# Mutating an antibody Fv against the Preu3 carrier domain

The target was the carrier domain of the non-reducing polyketide synthase Preu3 from Preussia isomera.

Target sequence: VDYLAQVKALLHKVSDVPIDTIQKDSTLDDLGIDSLMVMEVQTEVHSEFQLTIPNKDWATLETPGKLAEYLAKTL

Starting Fv, numbered sequentially along each chain: VH: QVQLQQPGAELVKPGASVKLSCKASGYTLTRYISNWVKQRPGQGLEWIGNINPEIGLTNYNEKFKRKATLTVDTSSSTAYMQLSSLTSDDSAVYYCVRNSPSRVHFAYWGQGTLVTVSA VL: DIVMTQAAPSVSVTPGESVSISCRSSKSLLLSIGRSSLYWFLQRPGQSPQLLIYRASKRLSGVPDRFSGSGSGTAFTLRISRVEAEDVGVYYCLQTAELPVTFGAGTKLELK

The predicted pose of the binder on its target:
């Protein structure tokens, strides 16, 4: 399953950045996501995928591509 | 309309604990991140921490990590902050604060609870 | 921790005139899309803080247009034109770029 499109939609919802500007390798900084918005991303991941990503794993998921890969391995 | 209901005051003794409540009304979910802010009389604002209401994840300001414990009761739409081992330095107004539905942080503030620690 | 500095503890203004309140951060608050993680609040006497400006320059719905935010990176300004009695209170800035999120010490606005 390709989760990249779903991840982009989720990040668009949190950041209010146009979805077509969100790239596989965009950083959180590129997406305008600050420290409080990270918790909102975690919330949306839990809501959409019924998954709570451990903090240790979360620290490495700094781009849409990495998050999508993690979802593909875990789900 | 969103309202965050906090008790107006709590009088407590040194060394005791207090659990402050913040009940949300005007929406049916507790998915909004709840922040807590301390204001001592005549002083500025300090962020204590926040809690994700759906999964219970928390962030704490290191200054308060051993003082405050944040929890949420999703069935009653109520966030809680427990303050332990109270001293006079803990006498302050404590605000609960939530983001708006459009994700604007610190948009909704409770009226605050005045905690007075008195022998 | 990012230190937020409001150098003026108070400012005085004649009703109907304009005033600016400054806030500086010890570290850049600018994200690569040009968004700055900076907020402005007013705390009127006896009230909770009230959000005025988010993302450095965006007015919250219902905030009069005589309040405007500007600045980027490490230096920010809240401008209040045509100051009214209801504007009296303490103005705080807040950064949310990194945890712990931190407030400036406040600038009290007084009428002459």
């Amino acid at each position: 399953v390709d989760y990249l499109a779903q991840v982009k939609a989720l990040l668009h919802k949190v950041s209010d950045v146009p979805i077509d500007t969100i790239q596989k390798d965009s950083t959180l900084d590129d997406l305008g996501i600050d420290s409080l918005m990270v918790m909102e991303v975690q919330t949306e991941v839990h809501s959409e995928f019924q998954l709570t990503i451990p903090n240790k794993d979360w620290a490495t998921l700094e781009t849409p591509g990495k998050l999508a890969e993690y979802l593909a391995k875990t789900l | 309309q969103v309202q965050l209901q906090q008790p107006g005051a709590e009088l407590v003794k040194p060394g005791a604990s207090v659990k402050l409540s913040c009940k949300a009304s005007g929406y049916t979910l507790t998915r909004y991140i709840s922040n807590w802010v301390k204001q001592r009389p005549g002083q500025g604002l300090e962020w204590i921490g926040n809690i994700n209401p759906e999964i219970g994840l928390t962030n704490y300001n290191e200054k308060f990590k051993r003082k405050a414990t944040l929890t949420v009761d999703t069935s009653s739409s109520t966030a809680y902050m427990q303050l332990s081992s109270l001293t006079s330095d803990d006498s302050a107004v404590y605000y609960c604060v939530r983001n708006s539905p459009s994700r604007v942080h610190f948009a909704y503030w409770g009226q605050g609870t005045l905690v007075t620690v008195s022998a | 921790d990012i230190v937020m500095t409001q150098a003026a503890p108070s400012v005085s203004v004649t009703p109907g005139e304009s005033v600016s309140i400054s806030c500086r951060s010890s570290k850049s608050l600018l994200l690569s899309i040009g968004r700055s993680s900076l907020y402005w609040f007013l705390q009127r006497p006896g009230q909770s803080p009230q959000l005025l400006i988010y993302r450095a320059s965006k007015r919250l719905s219902g905030v009069p247009d005589r309040f405007s935010g500007s600045g980027s990176g490490t230096a920010f300004t809240l401008r209040i034109s045509r100051v009214e009695a209801e504007d009296v209170g303490v103005y705080y800035c807040l950064q949310t770029a990194e945890l712990p999120v931190t407030f400036g010490a406040g600038t009290k606005l007084e009428l002459k």

All structures and binding effects here were inferred by computation, not observed.

## VH N50E, R103K, F106I and VL T96F

This design ranked far worse than the starting Fv and gave no reliable pose. Originally, VH R103 in CDR-H3 formed salt bridges with target E40 and E44, while VL T96 in CDR-L3 hydrogen-bonded to target D34 and S35. Phenylalanine lacks threonine's hydroxyl and needs more room, but no single mutation could be blamed.

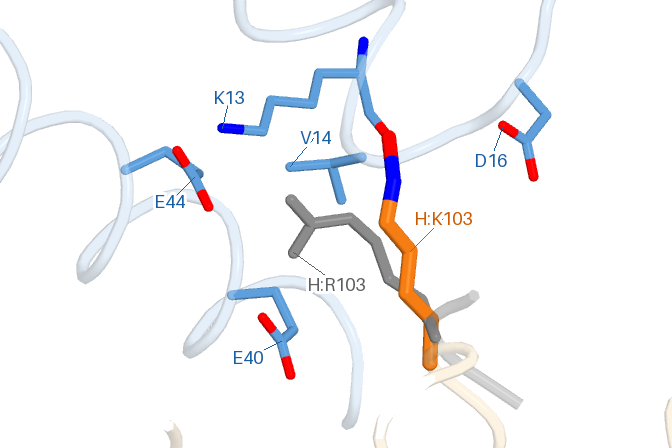
VH R103K near target K13, E40 and E44, with the old side chain gray, the new orange and the target blue. Dashes in these pictures mark polar contacts in a single prediction; the text counts only contacts that most of the models share.

## VH N50D, L57K, R103Y and VL L99G

The combination was predicted to bind worse. VH K57 in CDR-H2 gained hydrogen bonds to target Q42, I53 and N55, but VH Y103 merely rested against target V14. Neutral tyrosine could not replace the salt bridges, probably a cost, and VH D50 and VL G99 also lost packing.

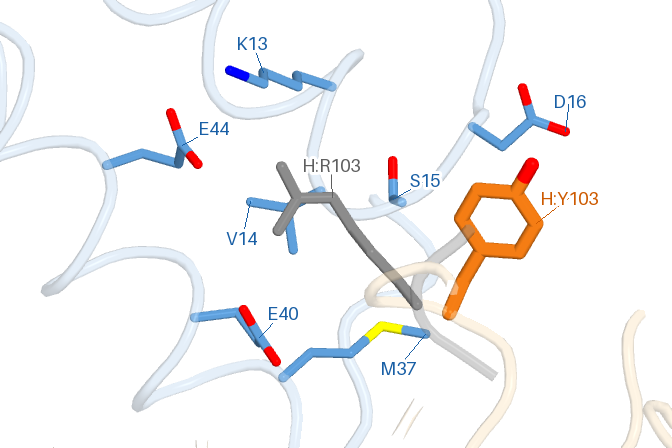
VH R103Y with target V14, E40 and E44.

## VH T58L and VL I33W, S37K

These mutations were inferior by the score. In CDR-L1, VL W33 found new packing on target V17, P18 and T21, while VL K37 lost serine's hydrogen bond to target D34. Offering that aspartate a positive charge produced no salt bridge.

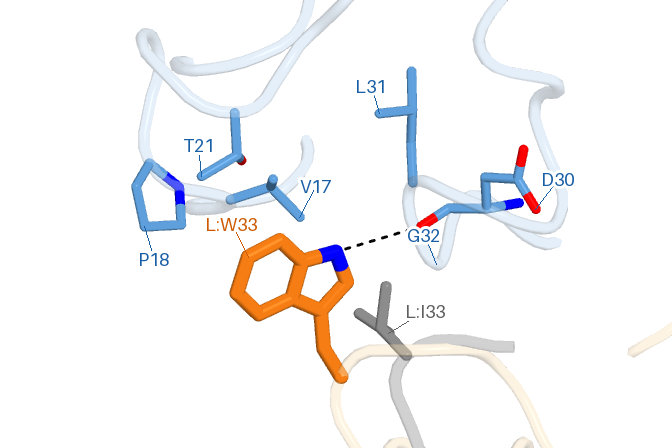
VL I33W beside target V17, P18, T21 and D30.

## VL I33G, T96S, A97L

The design ranked worse. VL S96 retained the hydrogen bond to target D34, and VL L97 added a backbone bond to target S35. VL G33, however, gave up isoleucine's packing on target D30 and G32, and neighboring VL S32 lost hydrogen bonds, making CDR-L1 the likelier problem.

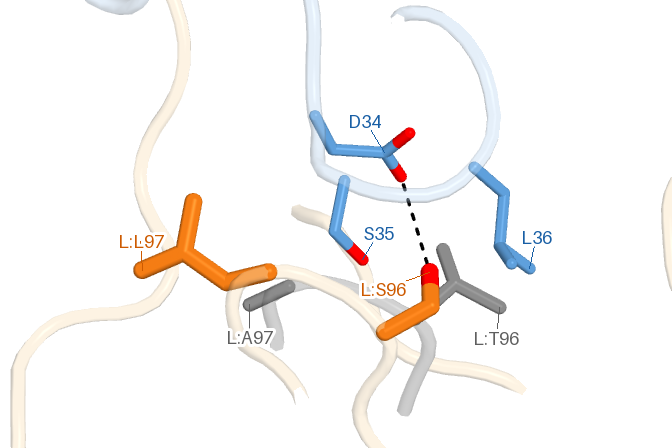
VL T96S and A97L with target D34, S35 and L36.

## VL T96W, E98A, L99D

Predicted binding was far worse, with no dependable pose. Tryptophan may have crowded the space VL T96 occupied against target D34, S35 and L36. VL L99D also exchanged a side chain that packed on target S35 for a negative charge near an acidic surface.

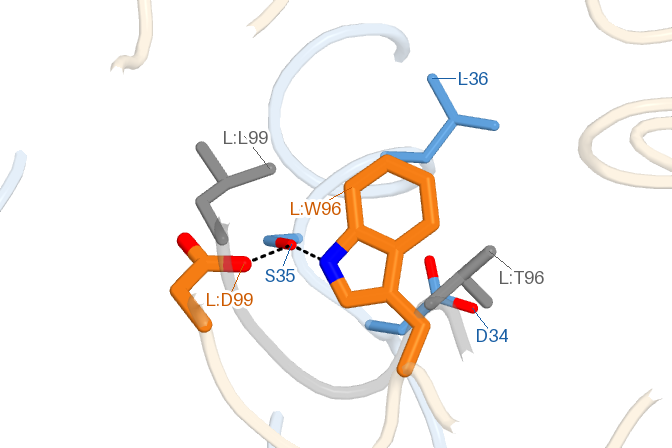
VL T96W and L99D near target D34, S35 and L36.

## VH H105F and VL S32T, A97Q

This design ranked level with the incumbent, still the starting Fv. VH F105 in CDR-H3 traded histidine's hydrogen bond to target E40 for packing on target M37. VL T32 kept bonds to the backbone of target D29 and D30 but lost their side chains, while VL Q97 gained a backbone bond to target S35. Gains and losses may have cancelled.

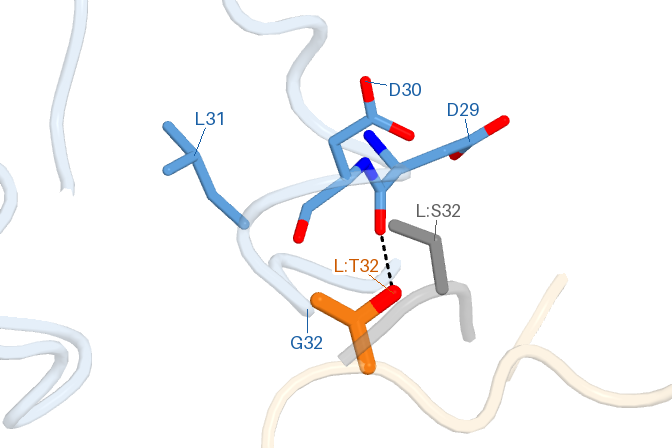
VL S32T beside target D29, D30 and L31.

## VL L30R

The ranking was essentially unchanged. Leucine at this CDR-L1 position had only grazed target D29, and arginine made no lasting contact, so its charge found no partner.

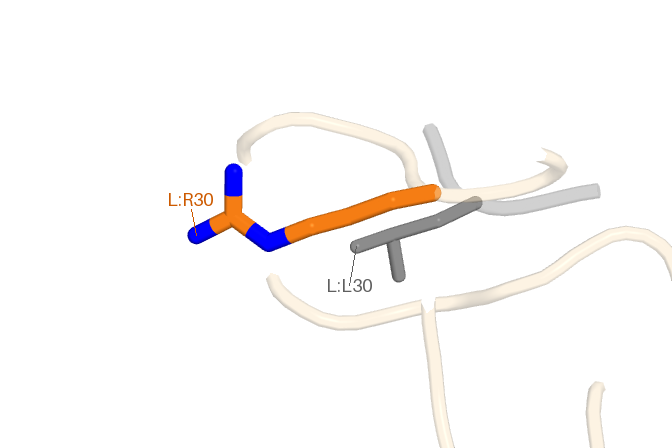
VL L30R, with no target residue near enough to draw.

## VH L57N, T58F, R103H

By the score, this design was inferior. VH positions 57 and 58 remained marginal. VH H103 still hydrogen-bonded to target E40 but formed no salt bridge and lost target K13 and E44, suggesting that arginine's reach and charge mattered.

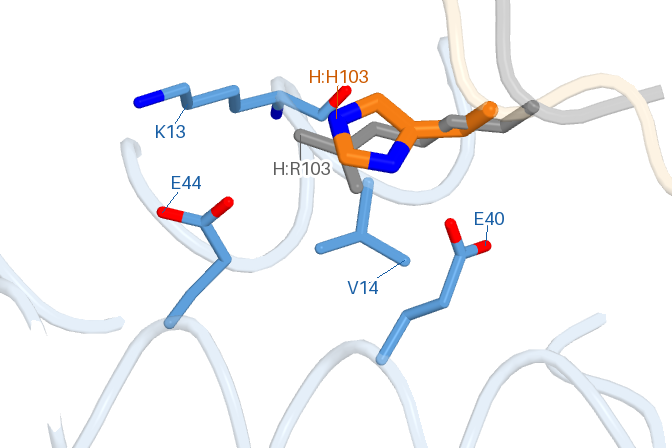
VH R103H with target K13, V14, E40 and E44.

## VL S32G

This mutation was predicted to bind better and gave a new incumbent. Serine had hydrogen-bonded to target D29 and D30, whereas glycine kept only a backbone bond to D29. Nearby, VL L31 gained packing on target D34 and VL I33 on target V17, while VH H105 switched from target E40 to D34. Glycine's backbone freedom may have let CDR-L1 settle more closely, outweighing the lost bonds.

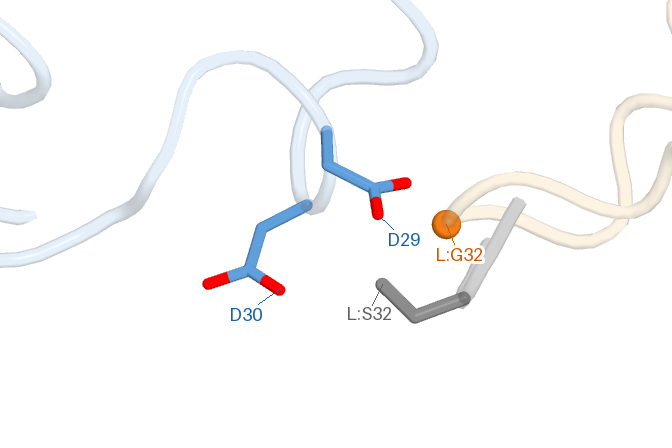
VL S32G next to target D29 and D30.

## VH N50H, T58S and VL R35S, L99Y

Against the new incumbent, this design ranked worse. VL R35 in CDR-L1 had hydrogen-bonded to the backbone of target S15 and G32, and the much shorter serine lost touch altogether. That probably outweighed the bond VL Y99 gained to the backbone of target S35.

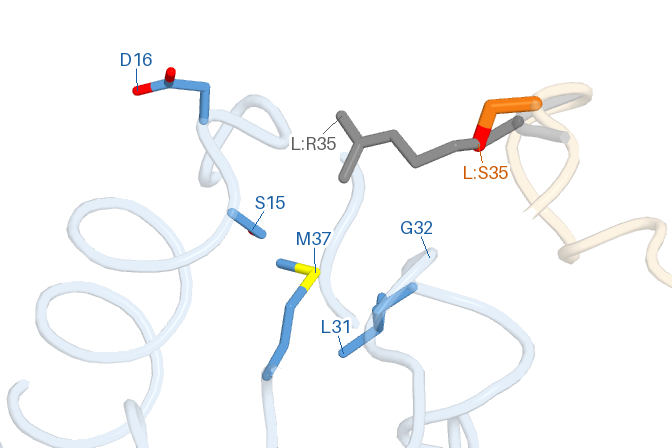
VL R35S with target S15, G32 and M37.

## VH I51V

The score hardly moved. Both isoleucine and valine only brushed target M39, so removing a methyl group at this CDR-H2 position changed little.

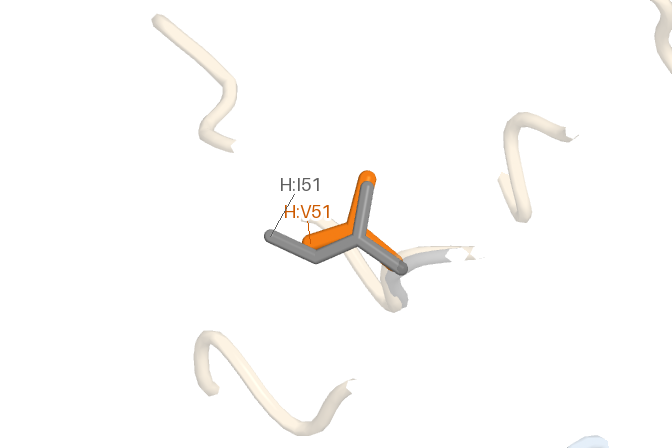
VH I51V, with no target residue within drawing distance.

## VH N50D, N99S and VL I33L, T96L

The result was far inferior by the score, and no trustworthy pose emerged. VH N99 in CDR-H3 had hydrogen-bonded to target E40, which serine might not reach. As in the earlier designs without a pose, VL 96 had become larger and lost its hydroxyl, suggestive though never tested alone.

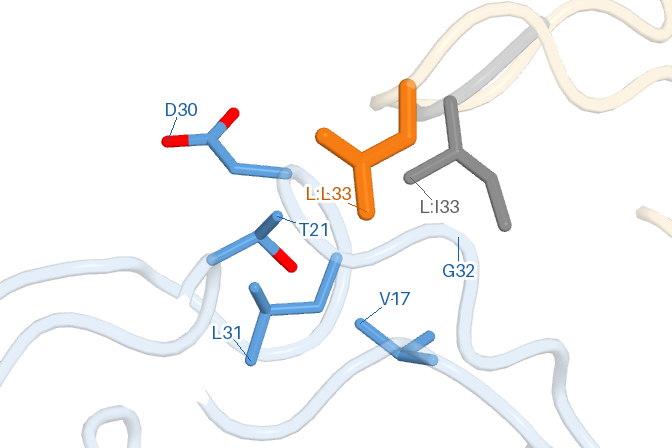
VL I33L near target V17, D30 and G32.

## VH N50T, F106L and VL R35Y, E98D

This set ranked far worse. VH L106 in CDR-H3 lost phenylalanine's packing on target L36, and VL Y35 lost arginine's bonds to the backbone of target S15 and G32. Weakening a hydrophobic contact and a polar anchor together could explain the drop.

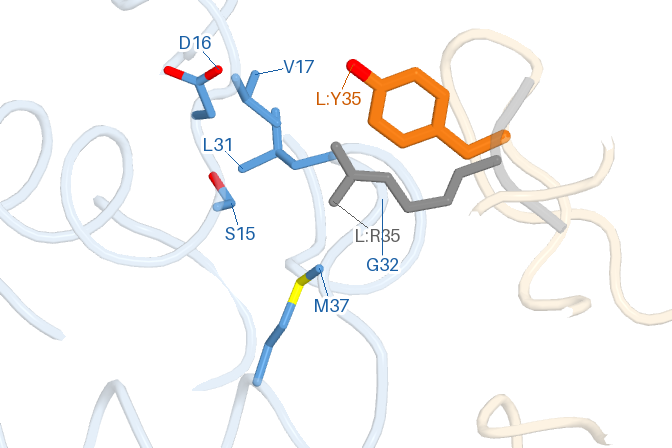
VL R35Y among target S15, V17 and G32.

## VH I55T, L57I and VL A97L

The design ranked better and became the incumbent. In CDR-H2, VH T55 stayed on target H46 but exchanged Q42 for T52, and the previously marginal VH I57 also packed on T52. These β-branched side chains may have fitted that edge better. VL L97 again added a backbone bond to target S35, so credit could not be divided.

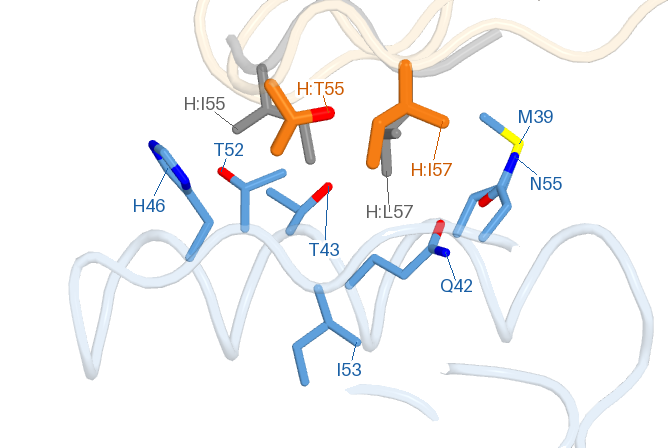
VH I55T and L57I with target Q42, H46 and T52.

## VH P53A and VL S36N, T96S, V101L

These mutations were superior by the score and were carried forward. VL S96 preserved threonine's contacts, and VL L101 in CDR-L3 packed on target L36 as valine had. Neither VH A53 nor VL N36 touched the target steadily, but VH N52 gained a hydrogen bond to the backbone of target M39, and VH E54 one to target H46. Removing the intervening proline may have let CDR-H2 adjust, although no design isolated it.

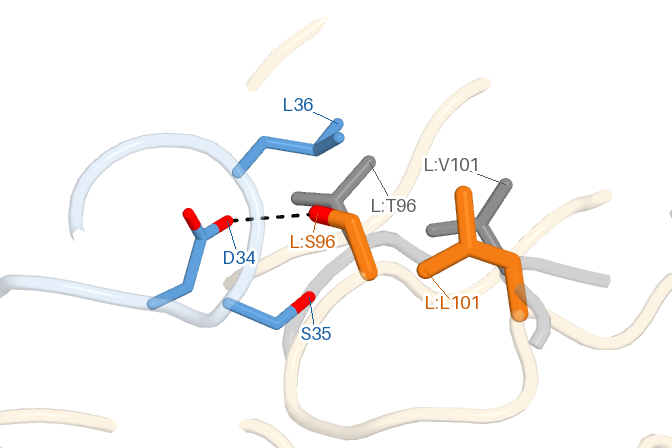
VL T96S and V101L beside target D34, S35 and L36.

## VH N52M and VL L31N, S96P, L97Y

This design was predicted to bind worse than the incumbent. VH M52 replaced hydrogen bonds to target M39 and T43 with packing, VL P96 had no hydroxyl for target D34, and VL N31 lost packing on target D29 and D34. A new bond from VL Y97 to target D29 apparently could not compensate.

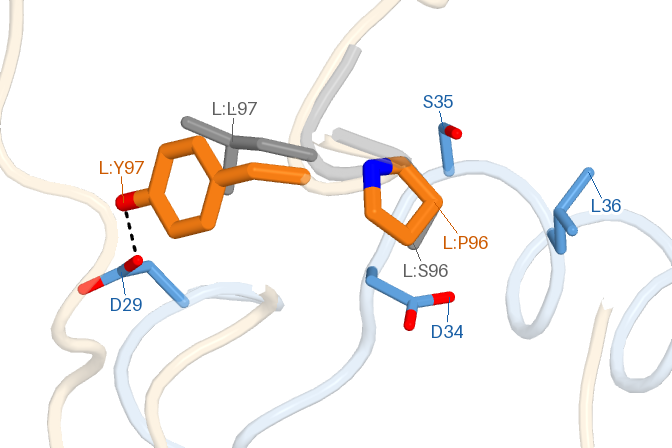
VL S96P and L97Y with target D29, D34, S35 and L36.

## VH N52S and VL R35K, L97T

The ranking was about the same, and the incumbent stayed. VH S52 kept the bond to target T43, while VL K35 still reached the backbone of target G32 and added packing on M37. Retaining the polar character of both positions may have sufficed, even though VL T97 lost its backbone bond to target S35.

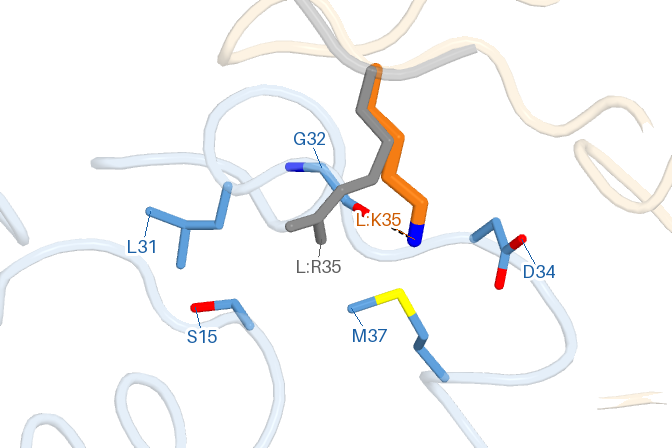
VL R35K near target S15, G32 and M37.

## What the predictions favor

The best design carried VH P53A, I55T and L57I with VL S32G, S36N, T96S, A97L and V101L. It ranked far better than the start, and its modelled interface was confident.

Final Fv: VH: QVQLQQPGAELVKPGASVKLSCKASGYTLTRYISNWVKQRPGQGLEWIGNINAETGITNYNEKFKRKATLTVDTSSSTAYMQLSSLTSDDSAVYYCVRNSPSRVHFAYWGQGTLVTVSA VL: DIVMTQAAPSVSVTPGESVSISCRSSKSLLLGIGRNSLYWFLQRPGQSPQLLIYRASKRLSGVPDRFSGSGSGTAFTLRISRVEAEDVGVYYCLQSLELPLTFGAGTKLELK

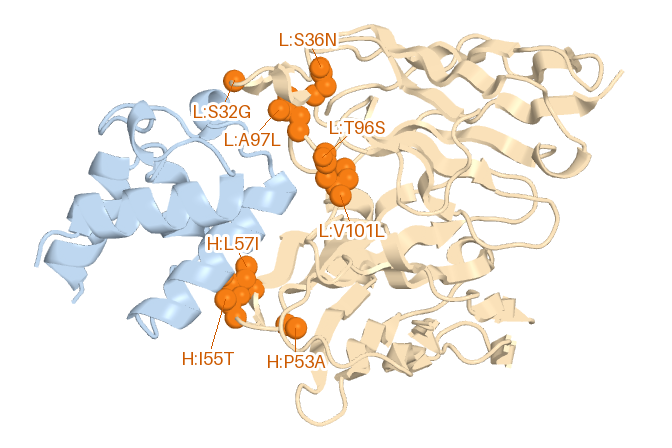
The final complex, target pale blue and binder pale orange, with side chains that differ from the start as orange spheres.

Around target D34, S35 and L36, the predictions favored small hydroxyl side chains at VL 37 and 96, with hydrophobic VH F106 and VL L101 against L36. For the acidic target residues E40 and E44, they favored arginines at VH 103 and VH 31, respectively.

In CDR-L1, the preferred pattern was glycine at VL 32 between hydrophobic L31 and I33, with a long, basic donor at VL 35 reaching the target backbone. CDR-H2 did best with a small polar residue at VH 52 facing target T43, and VH T55 and I57 against target H46 and T52.

The predictions argued against bulky hydrophobic residues at VL 96, replacing VH R103 or F106, and removing the charge at VL 35. Those cautions came from combined mutations, and only VL S32G improved the ranking when tested alone.